# Fitting a nanobody to an RNA-processing enzyme

How does a protein grip a surface crowded with arginine and lysine? Their charged tips are comfortable in water, while their long stems, and the nonpolar residues between them, offer room for packing. This is the problem at our site on the RNA 2',3'-cyclic phosphodiesterase of Aquifex aeolicus. Every structure here, and every verdict on binding, comes from computation rather than measurement.

The target: MKVVRAFVGFFTSKSINEVAERIKKEVDLKIMGKWVEPQNVHMTLQFLGDITEAQAIEVIKNLQEISKKNIPFRIKYKGLGVFPDVKRPRVLWIGVSEGANKLTNLAKEVARLNAKKGIIPKNSKNFVPHVTICRIKSYDRKTLNELLRKYRTVEFGEDEVNKIALISSTLTSVGPIYTVVEEFYLGG

The starting nanobody: QVQLVESGGGMVQPGGSLRLSCAASGFTFSYYDMSWVRRAPGKGPEWVSTIDSSGDWTYYADSVKGRFTISRDNAKNTLYLQMNSLKPEDTALYYCARDLAEYGWGTDFDHWGQGTQVTVSS

Predicted starting complex, target first:
């Protein structure tokens, strides 16, 4: 049975697509890893992992239903953070200030409906709206701490969240290729 | 259907070495980051090491850096932990775990094995 690696989310606007490249240049090799290319910058609402074609069909049905129940909303991108925590940073990301609660509610709704179809166990209340800019391989601790402090209150831009999509990924020698499988505009 | 089965534990004297293995099945192993987590008697889980899905990038807790080496063989669906210069403090039940920490789900690990016991005593 064929499976694909997929997530539910959306690609970000040009307002923040180049932040990864700017920060990469600013830290000048003191934070090394896989920095996200502008065309790959996105918001993940739910990571699905490996799903079958049958599971993808069920996710698509759920996204269509969710899109009818939600209207577009504004978000503002603010601050930098890391996952899982500052003691072992593996991912550097841009946070959300305005609209974070609406994104969290949308992500919970997606997870709940997909869980009813047995696709992924319902995730808890710990969703953190974020946009990944680097998968960290190595870092200088002083540089990372200073970066997080410097950018804590910086606003990087804004977006209108007006659609949600099922997106598949394929790893290649030059990085991931993301393909929109299906997308739905909010407000039905 | 996700199965993770650890092996390779045992008793060793301080300064000794062990190599742990974890056989994975029921999922596409090469798509996931993988971790070793240990639980010492009377303590909660302690993260030990993580390796990314490709095997190119590795991460270690400060307490094991320089002594432990994580690796994976994606063709054999197997995760490894080479443990050298073992100390009594390394005594624990060692678990292989599928790692989702980078996605911010509020749970670092969504599946684990049964664990394999490592005991370091003179």
């Amino acid at each position: 049975m064929k499976v694909v690696r997929a997530f539910v989310g959306f690609f970000t606007s040009k307002s923040i697509n180049e932040v990864a490249e700017r920060i990469k240049k600013e830290v000048d090799l003191k934070i090394m890893g896989k920095w996200v290319e502008p065309q790959n910058v996105h918001m993940t609402l739910q990571f699905l992992g490996d799903i079958t074609e049958a599971q993808a069909i069920e996710v698509i049905k759920n996204l269509q239903e969710i899109s009818k129940k939600n209207i577009p909303f504004r978000i503002k991108y603010k601050g930098l953070g890391v996952f899982p925590d500052v003691k072992r940073p593996r991912v550097l990301w841009i946070g959300v200030s305005e609209g974070a609660n609406k994104l969290t509610n949308l992500a919970k709704e997606v997870a709940r409906l997909n869980a009813k179809k047995g696709i992924i166990p319902k995730n808890s209340k710990n969703f953190v709206p974020h946009v990944t800019i680097c998968r960290i391989k190595s870092y200088d601790r002083k540089t990372l701490n200073e970066l997080l402090r410097k950018y804590r209150t910086v606003e990087f831009g804004e977006d209108e969240v007006n659609k949600i999509a099922l997106i598949s990924s394929t790893l290649t020698s030059v990085g991931p290729i993301y393909t929109v499988v299906e997308e739905f505009y909010l407000g039905g | 259907q996700v199965q993770l089965v650890e092996s390779g534990g045992g008793m060793v004297q301080p300064g000794g070495s062990l190599r742990l293995s974890c056989a994975a099945s029921g999922f596409t192993f090469s798509y996931y980051d993988m971790s070793w987590v240990r639980r010492a008697p009377g303590k909660g889980p302690e993260w030990v090491s993580t390796i990314d899905s490709s095997g190119d990038w590795t991460y270690y807790a400060d307490s094991v850096k320089g002594r432990f080496t994580i690796s994976r063989d994606n063709a054999k669906n197997t995760l490894y932990l080479q443990m050298n210069s073992l100390k009594p403090e390394d005594t624990a039940l060692y678990y292989c775990a599928r790692d989702l920490a980078e996605y911010g789900w509020g749970t670092d690990f969504d599946h684990w094995g049964q664990g394999t016991q490592v005991t370091v005593s003179s």

Numbering runs sequentially along each chain, not by an antibody scheme. Substitutions are always in the binder, and each mutant is compared with the parent sequence, the best design so far.

## 1. T50→D + W57→Y + L100→M

In CDR2, T50 grazes target R90, and W57 lies across target G33, K34 and R135 through K137. In CDR3, L100 rests on target F47. What is the net effect of replacing all three?

Probably a loss in predicted binding. The new aspartate pairs with target R88 and R90, but the nanobody docks differently, with Y57 on target K137 and S138, and M100 on F47 and K122. No single substitution can be blamed.

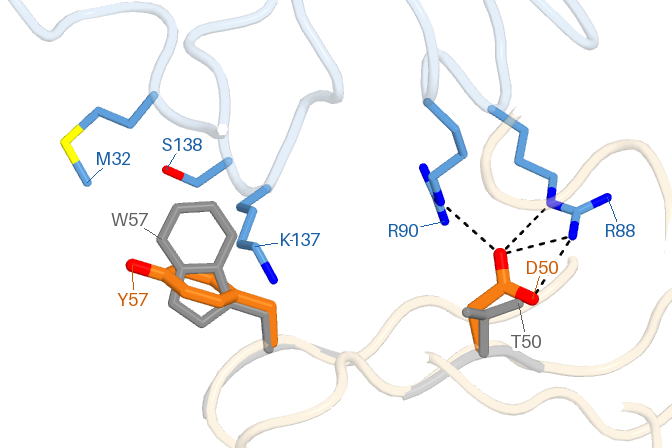
W57→Y and T50→D near target R88, R90, K137 and S138, with old side chains gray, new ones orange and target residues blue. These views use one predicted model apiece and draw its polar contacts as dashes; a bond that most other predictions lack is treated as absent in the text.

## 2. D56→Y + Y103→R

The backbone of CDR2's D56 hydrogen-bonds to target K137, while CDR3's Y103 bonds to target R5 and touches F47. How does this mutant fare?

It is predicted to fare worse. Y56 finds no lasting partner, and R103 keeps F47 and gains a backbone bond to target H130 but sits near R5. Repulsion between these arginines may explain why the pose shifts.

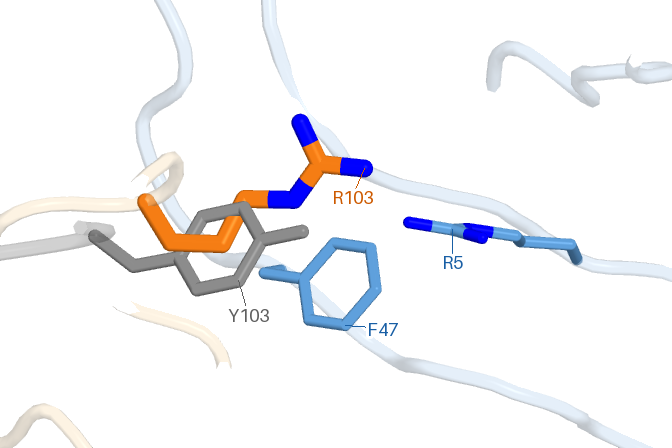
Y103→R beside target R5 and F47.

## 3. W57→Y + L100→I

W57 covers the target strands around K34 and I136, and L100 meets target F47. Is binding increased, decreased or unchanged?

Increased, by prediction, and this becomes the parent sequence. Y57 retains most of the packing and hydrogen-bonds to target K34's backbone. I100 has no stable contact, but binder G104 gains a backbone bond with target V128. Tyrosine's added bond plausibly helps, though neither substitution is tested alone.

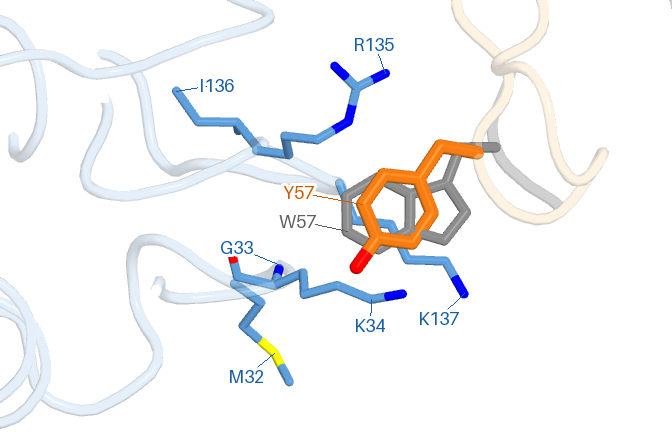
W57→Y among target G33, K34, R135, I136 and K137.

## 4. E102→Y

E102 in CDR3 forms a salt bridge with target R135. What does a tyrosine here do to binding overall?

It brings a predicted net loss. Y102 lies against target V91 and R135 and hydrogen-bonds to R5, while CDR1 loses contacts with target D50. The ring apparently cannot repay the lost charge pairing.

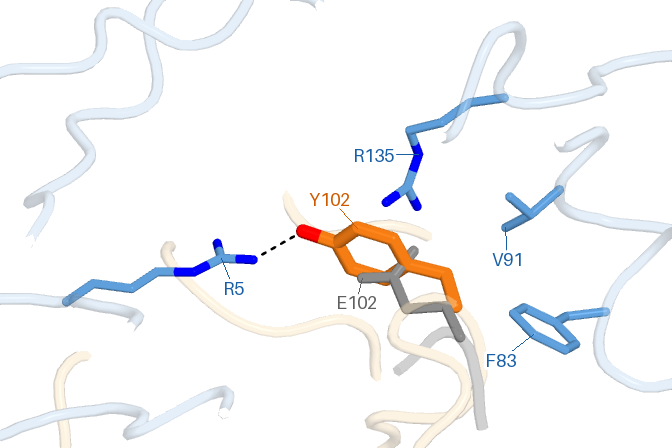
E102→Y with target R5, F83, V91 and R135.

## 5. Y59→W + I100→M

CDR2's Y59 leans on target R90 and hydrogen-bonds to the backbone of I136; I100 has no regular partner. How does the mutant compare with the parent sequence?

It fares far worse in the prediction. M100 reaches target F47 and W59 still meets R90, but the bond to I136 disappears and the pose shifts. Trading tyrosine's hydroxyl for extra bulk is a likely cause.

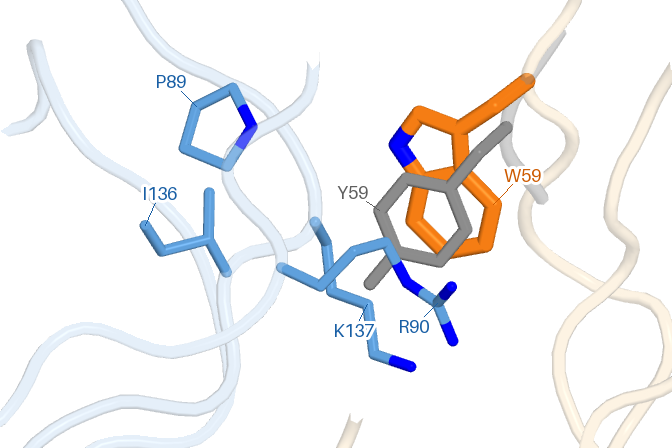
Y59→W near target P89, R90, I136 and K137.

## 6. F27→R + I100→M + T107→V

CDR1's F27 only brushes target D50, CDR3's T107 skims target S124, and I100 holds nothing steadily. Would you class binding as increased, decreased or unchanged?

Essentially unchanged, as computed, so the parent sequence stays. R27 remains marginal, while M100 and V107 settle against target K122 and N123, respectively. Binder T28 and Y32 lose hydrogen bonds to target D50, perhaps cancelling those gains.

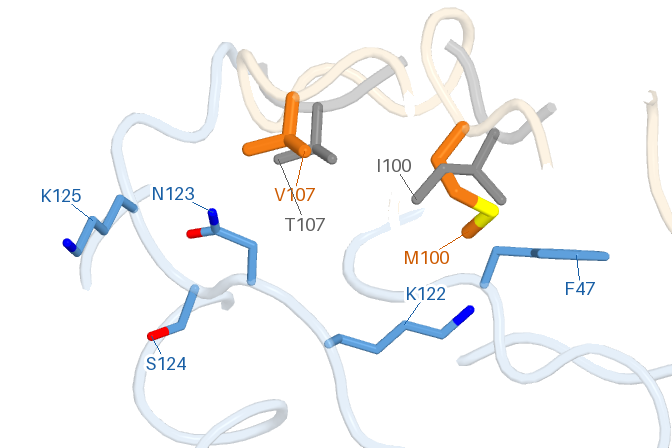
I100→M and T107→V with target F47, K122, N123 and S124.

## 7. F109→Y

F109 in CDR3 makes no consistent contact with the target. What is the net effect of adding a hydroxyl?

A gain in predicted binding, and the substitution is carried forward. Y109 scarcely reaches target R88, and binder Y103 loses its hydrogen bond to target R5. The contacts do not explain this improvement.

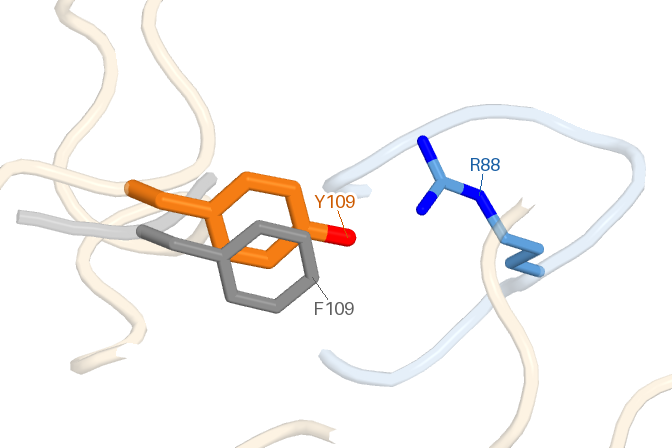
F109→Y beside target R88.

## 8. Y57→D + E102→Y + W105→N

Y57 packs and bonds around target K34, E102 pairs with target R135, and CDR3's W105 nestles among target A107, K108, A111, N123 and F127. How does this combination fare?

Far worse, the modelling says. In a shifted pose, D57 pairs with target K137, Y102 touches T132 and R135, and N105 hydrogen-bonds to V128 and H130. These seem poor compensation for the original aromatic packing and salt bridge.

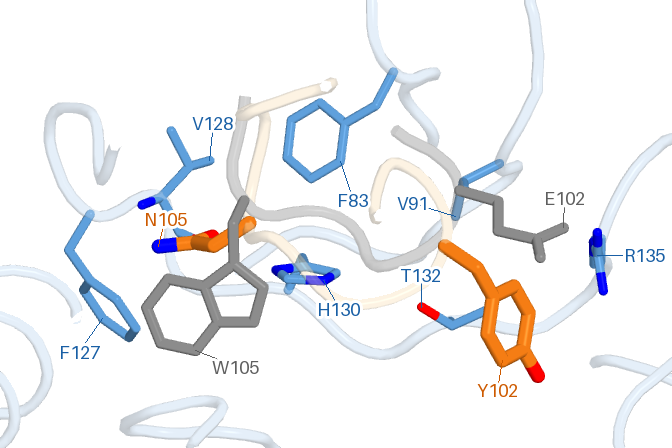
W105→N and E102→Y near target F127, V128, H130, T132 and R135.

## 9. Y31→Q + T50→E

CDR1's Y31 sits against target V4, R5 and D50, while binder T50 rests on target R90. Does binding rise, fall or hold?

Predicted binding falls sharply. E50 forms salt bridges with target R88 and R90, but Q31 keeps only a backbone bond to R5, and the pose shifts. Lost ring packing, a poorly accommodated acid at binder position 50, or both could be responsible.

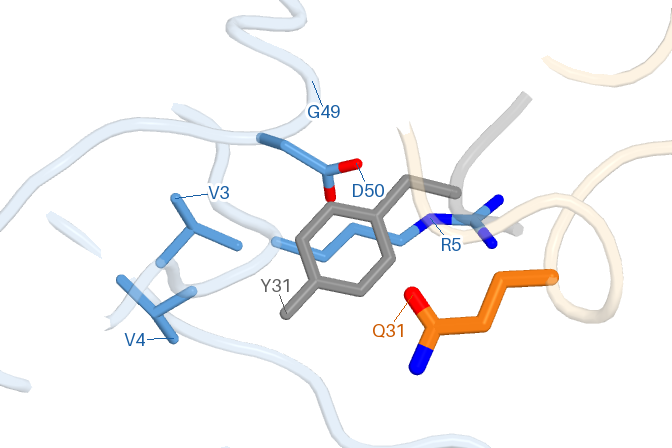
Y31→Q among target V3, V4, R5, G49 and D50.

## 10. D33→E + I100→M + Y109→F

CDR1's D33 bridges target R90 and R135, whereas I100 and Y109 merely graze target N123 and R88. What is the net result for binding?

A predicted gain, giving a new parent sequence. E33 keeps the salt bridges, M100 lies on target F47, and F109 has no steady partner. Longer reach at 33 or 100 may help, but the credit cannot be divided.

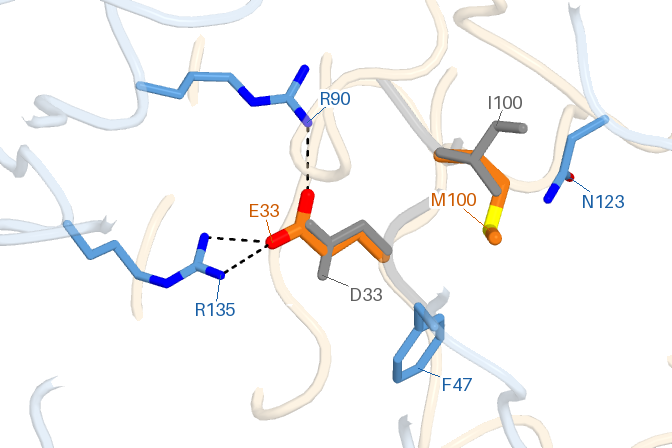
D33→E and I100→M with target F47, R90, N123 and R135.

## 11. D99→Y + D108→W

These CDR3 aspartates pair with target R90 and R88, respectively. How does a mutant with aromatics in their place fare?

It is predicted to fare far worse. The nanobody adopts another pose, with Y99 hardly meeting R90 and W108 against target K122 and N123. One or both salt bridges probably help set its orientation.

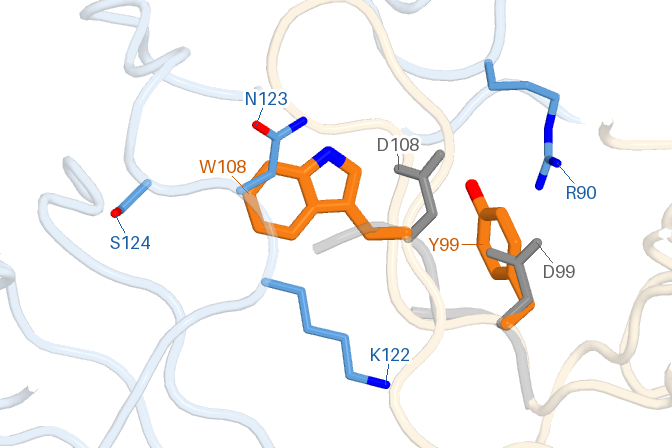
D108→W and D99→Y near target R90, K122, N123 and S124.

## 12. F27→K

F27 makes only glancing contact with target D50. With lysine there, is binding increased, decreased or unchanged?

Greatly decreased, by prediction. K27 finds no stable partner, the pose shifts, and neighbouring T28 loses its hold on target D50. Phenylalanine may support CDR1's shape, although arginine is tolerated alongside other substitutions in mutant 6.

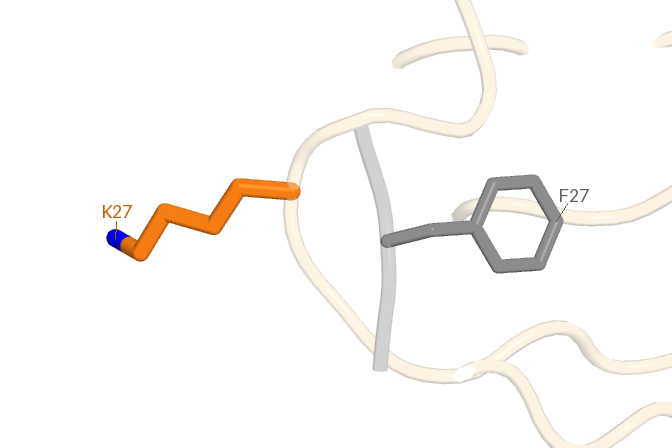
F27→K, with no target residue close enough to be drawn.

## 13. F27→R + E33→D

F27 sits at the fringe of target D50, and E33 pairs with target R90 and R135. Where does binding end up on balance?

At a predicted loss. R27 just brushes target M1, D33 bridges only to R135, and binder T28 loses its backbone bond to target D50. A disturbed CDR1 is plausible, since T28 also loses bonding in the other position 27 mutants.

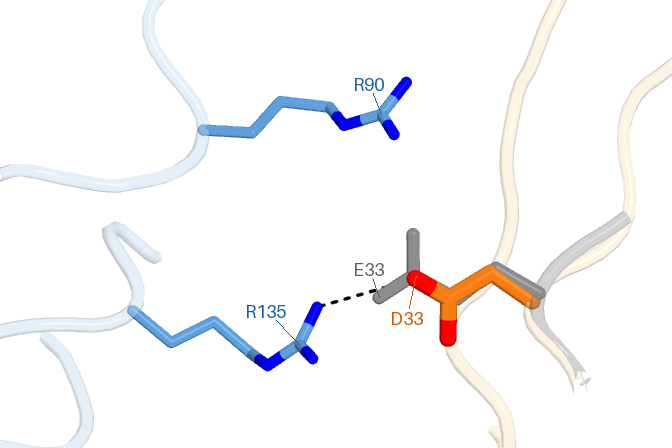
E33→D beside target R90 and R135.

## 14. E33→D + H111→Y

E33 engages target R90 and R135, while CDR3's H111 has no lasting contact. How does this mutant fare against the parent sequence?

About equally in the prediction, so the parent sequence stands. D33 maintains the salt bridges, and Y111 touches target P121. Either acid apparently can serve at 33, unless the tyrosine masks a small cost.

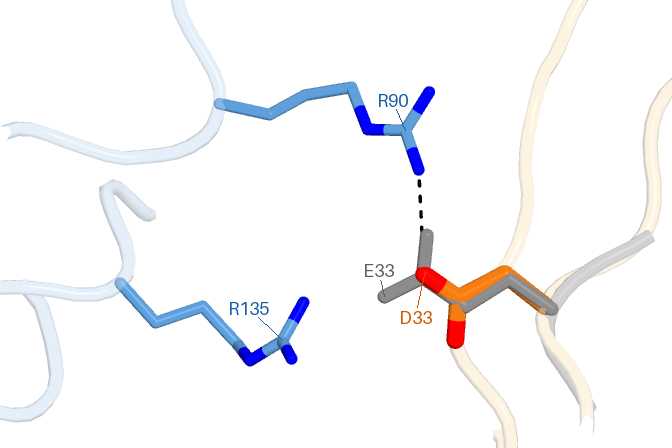
E33→D with target R90 and R135.

## What does this target want?

The best design is mutant 10, predicted to bind far better than the start. Its net substitutions are D33→E + W57→Y + L100→M.

Its sequence: QVQLVESGGGMVQPGGSLRLSCAASGFTFSYYEMSWVRRAPGKGPEWVSTIDSSGDYTYYADSVKGRFTISRDNAKNTLYLQMNSLKPEDTALYYCARDMAEYGWGTDFDHWGQGTQVTVSS

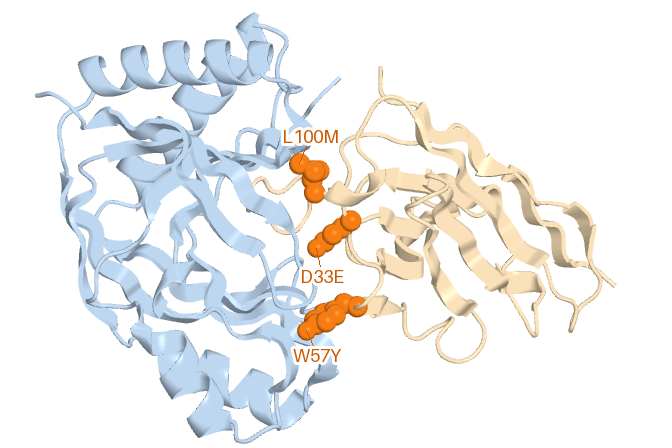
The final complex, with the target pale blue, the binder pale orange and side chains that differ from the start as orange spheres.

The predictions favor acids facing the target's arginines: binder 33 with R90 and R135, 99 with R90, 102 with R135, and 108 with R88. Around these, they favor binder tyrosines at 31, 32, 57 and 59 that both pack and hydrogen-bond to target backbone. In the best model, binder M100 and Y103 cover target F47, W105 lies against the helix bearing target A107, and T28 holds target D50, perhaps supported by binder F27.

They argue against exchanging the paired acids for aromatics, placing positive charge near target R5, or putting lysine at binder 27. Mutants with tryptophan at 59, an acid at 50, or smaller polar residues in place of the interface aromatics also fare poorly, though always in combination. Even on so basic a surface, a new salt bridge brings no predicted benefit in the mutants whose pose is disturbed.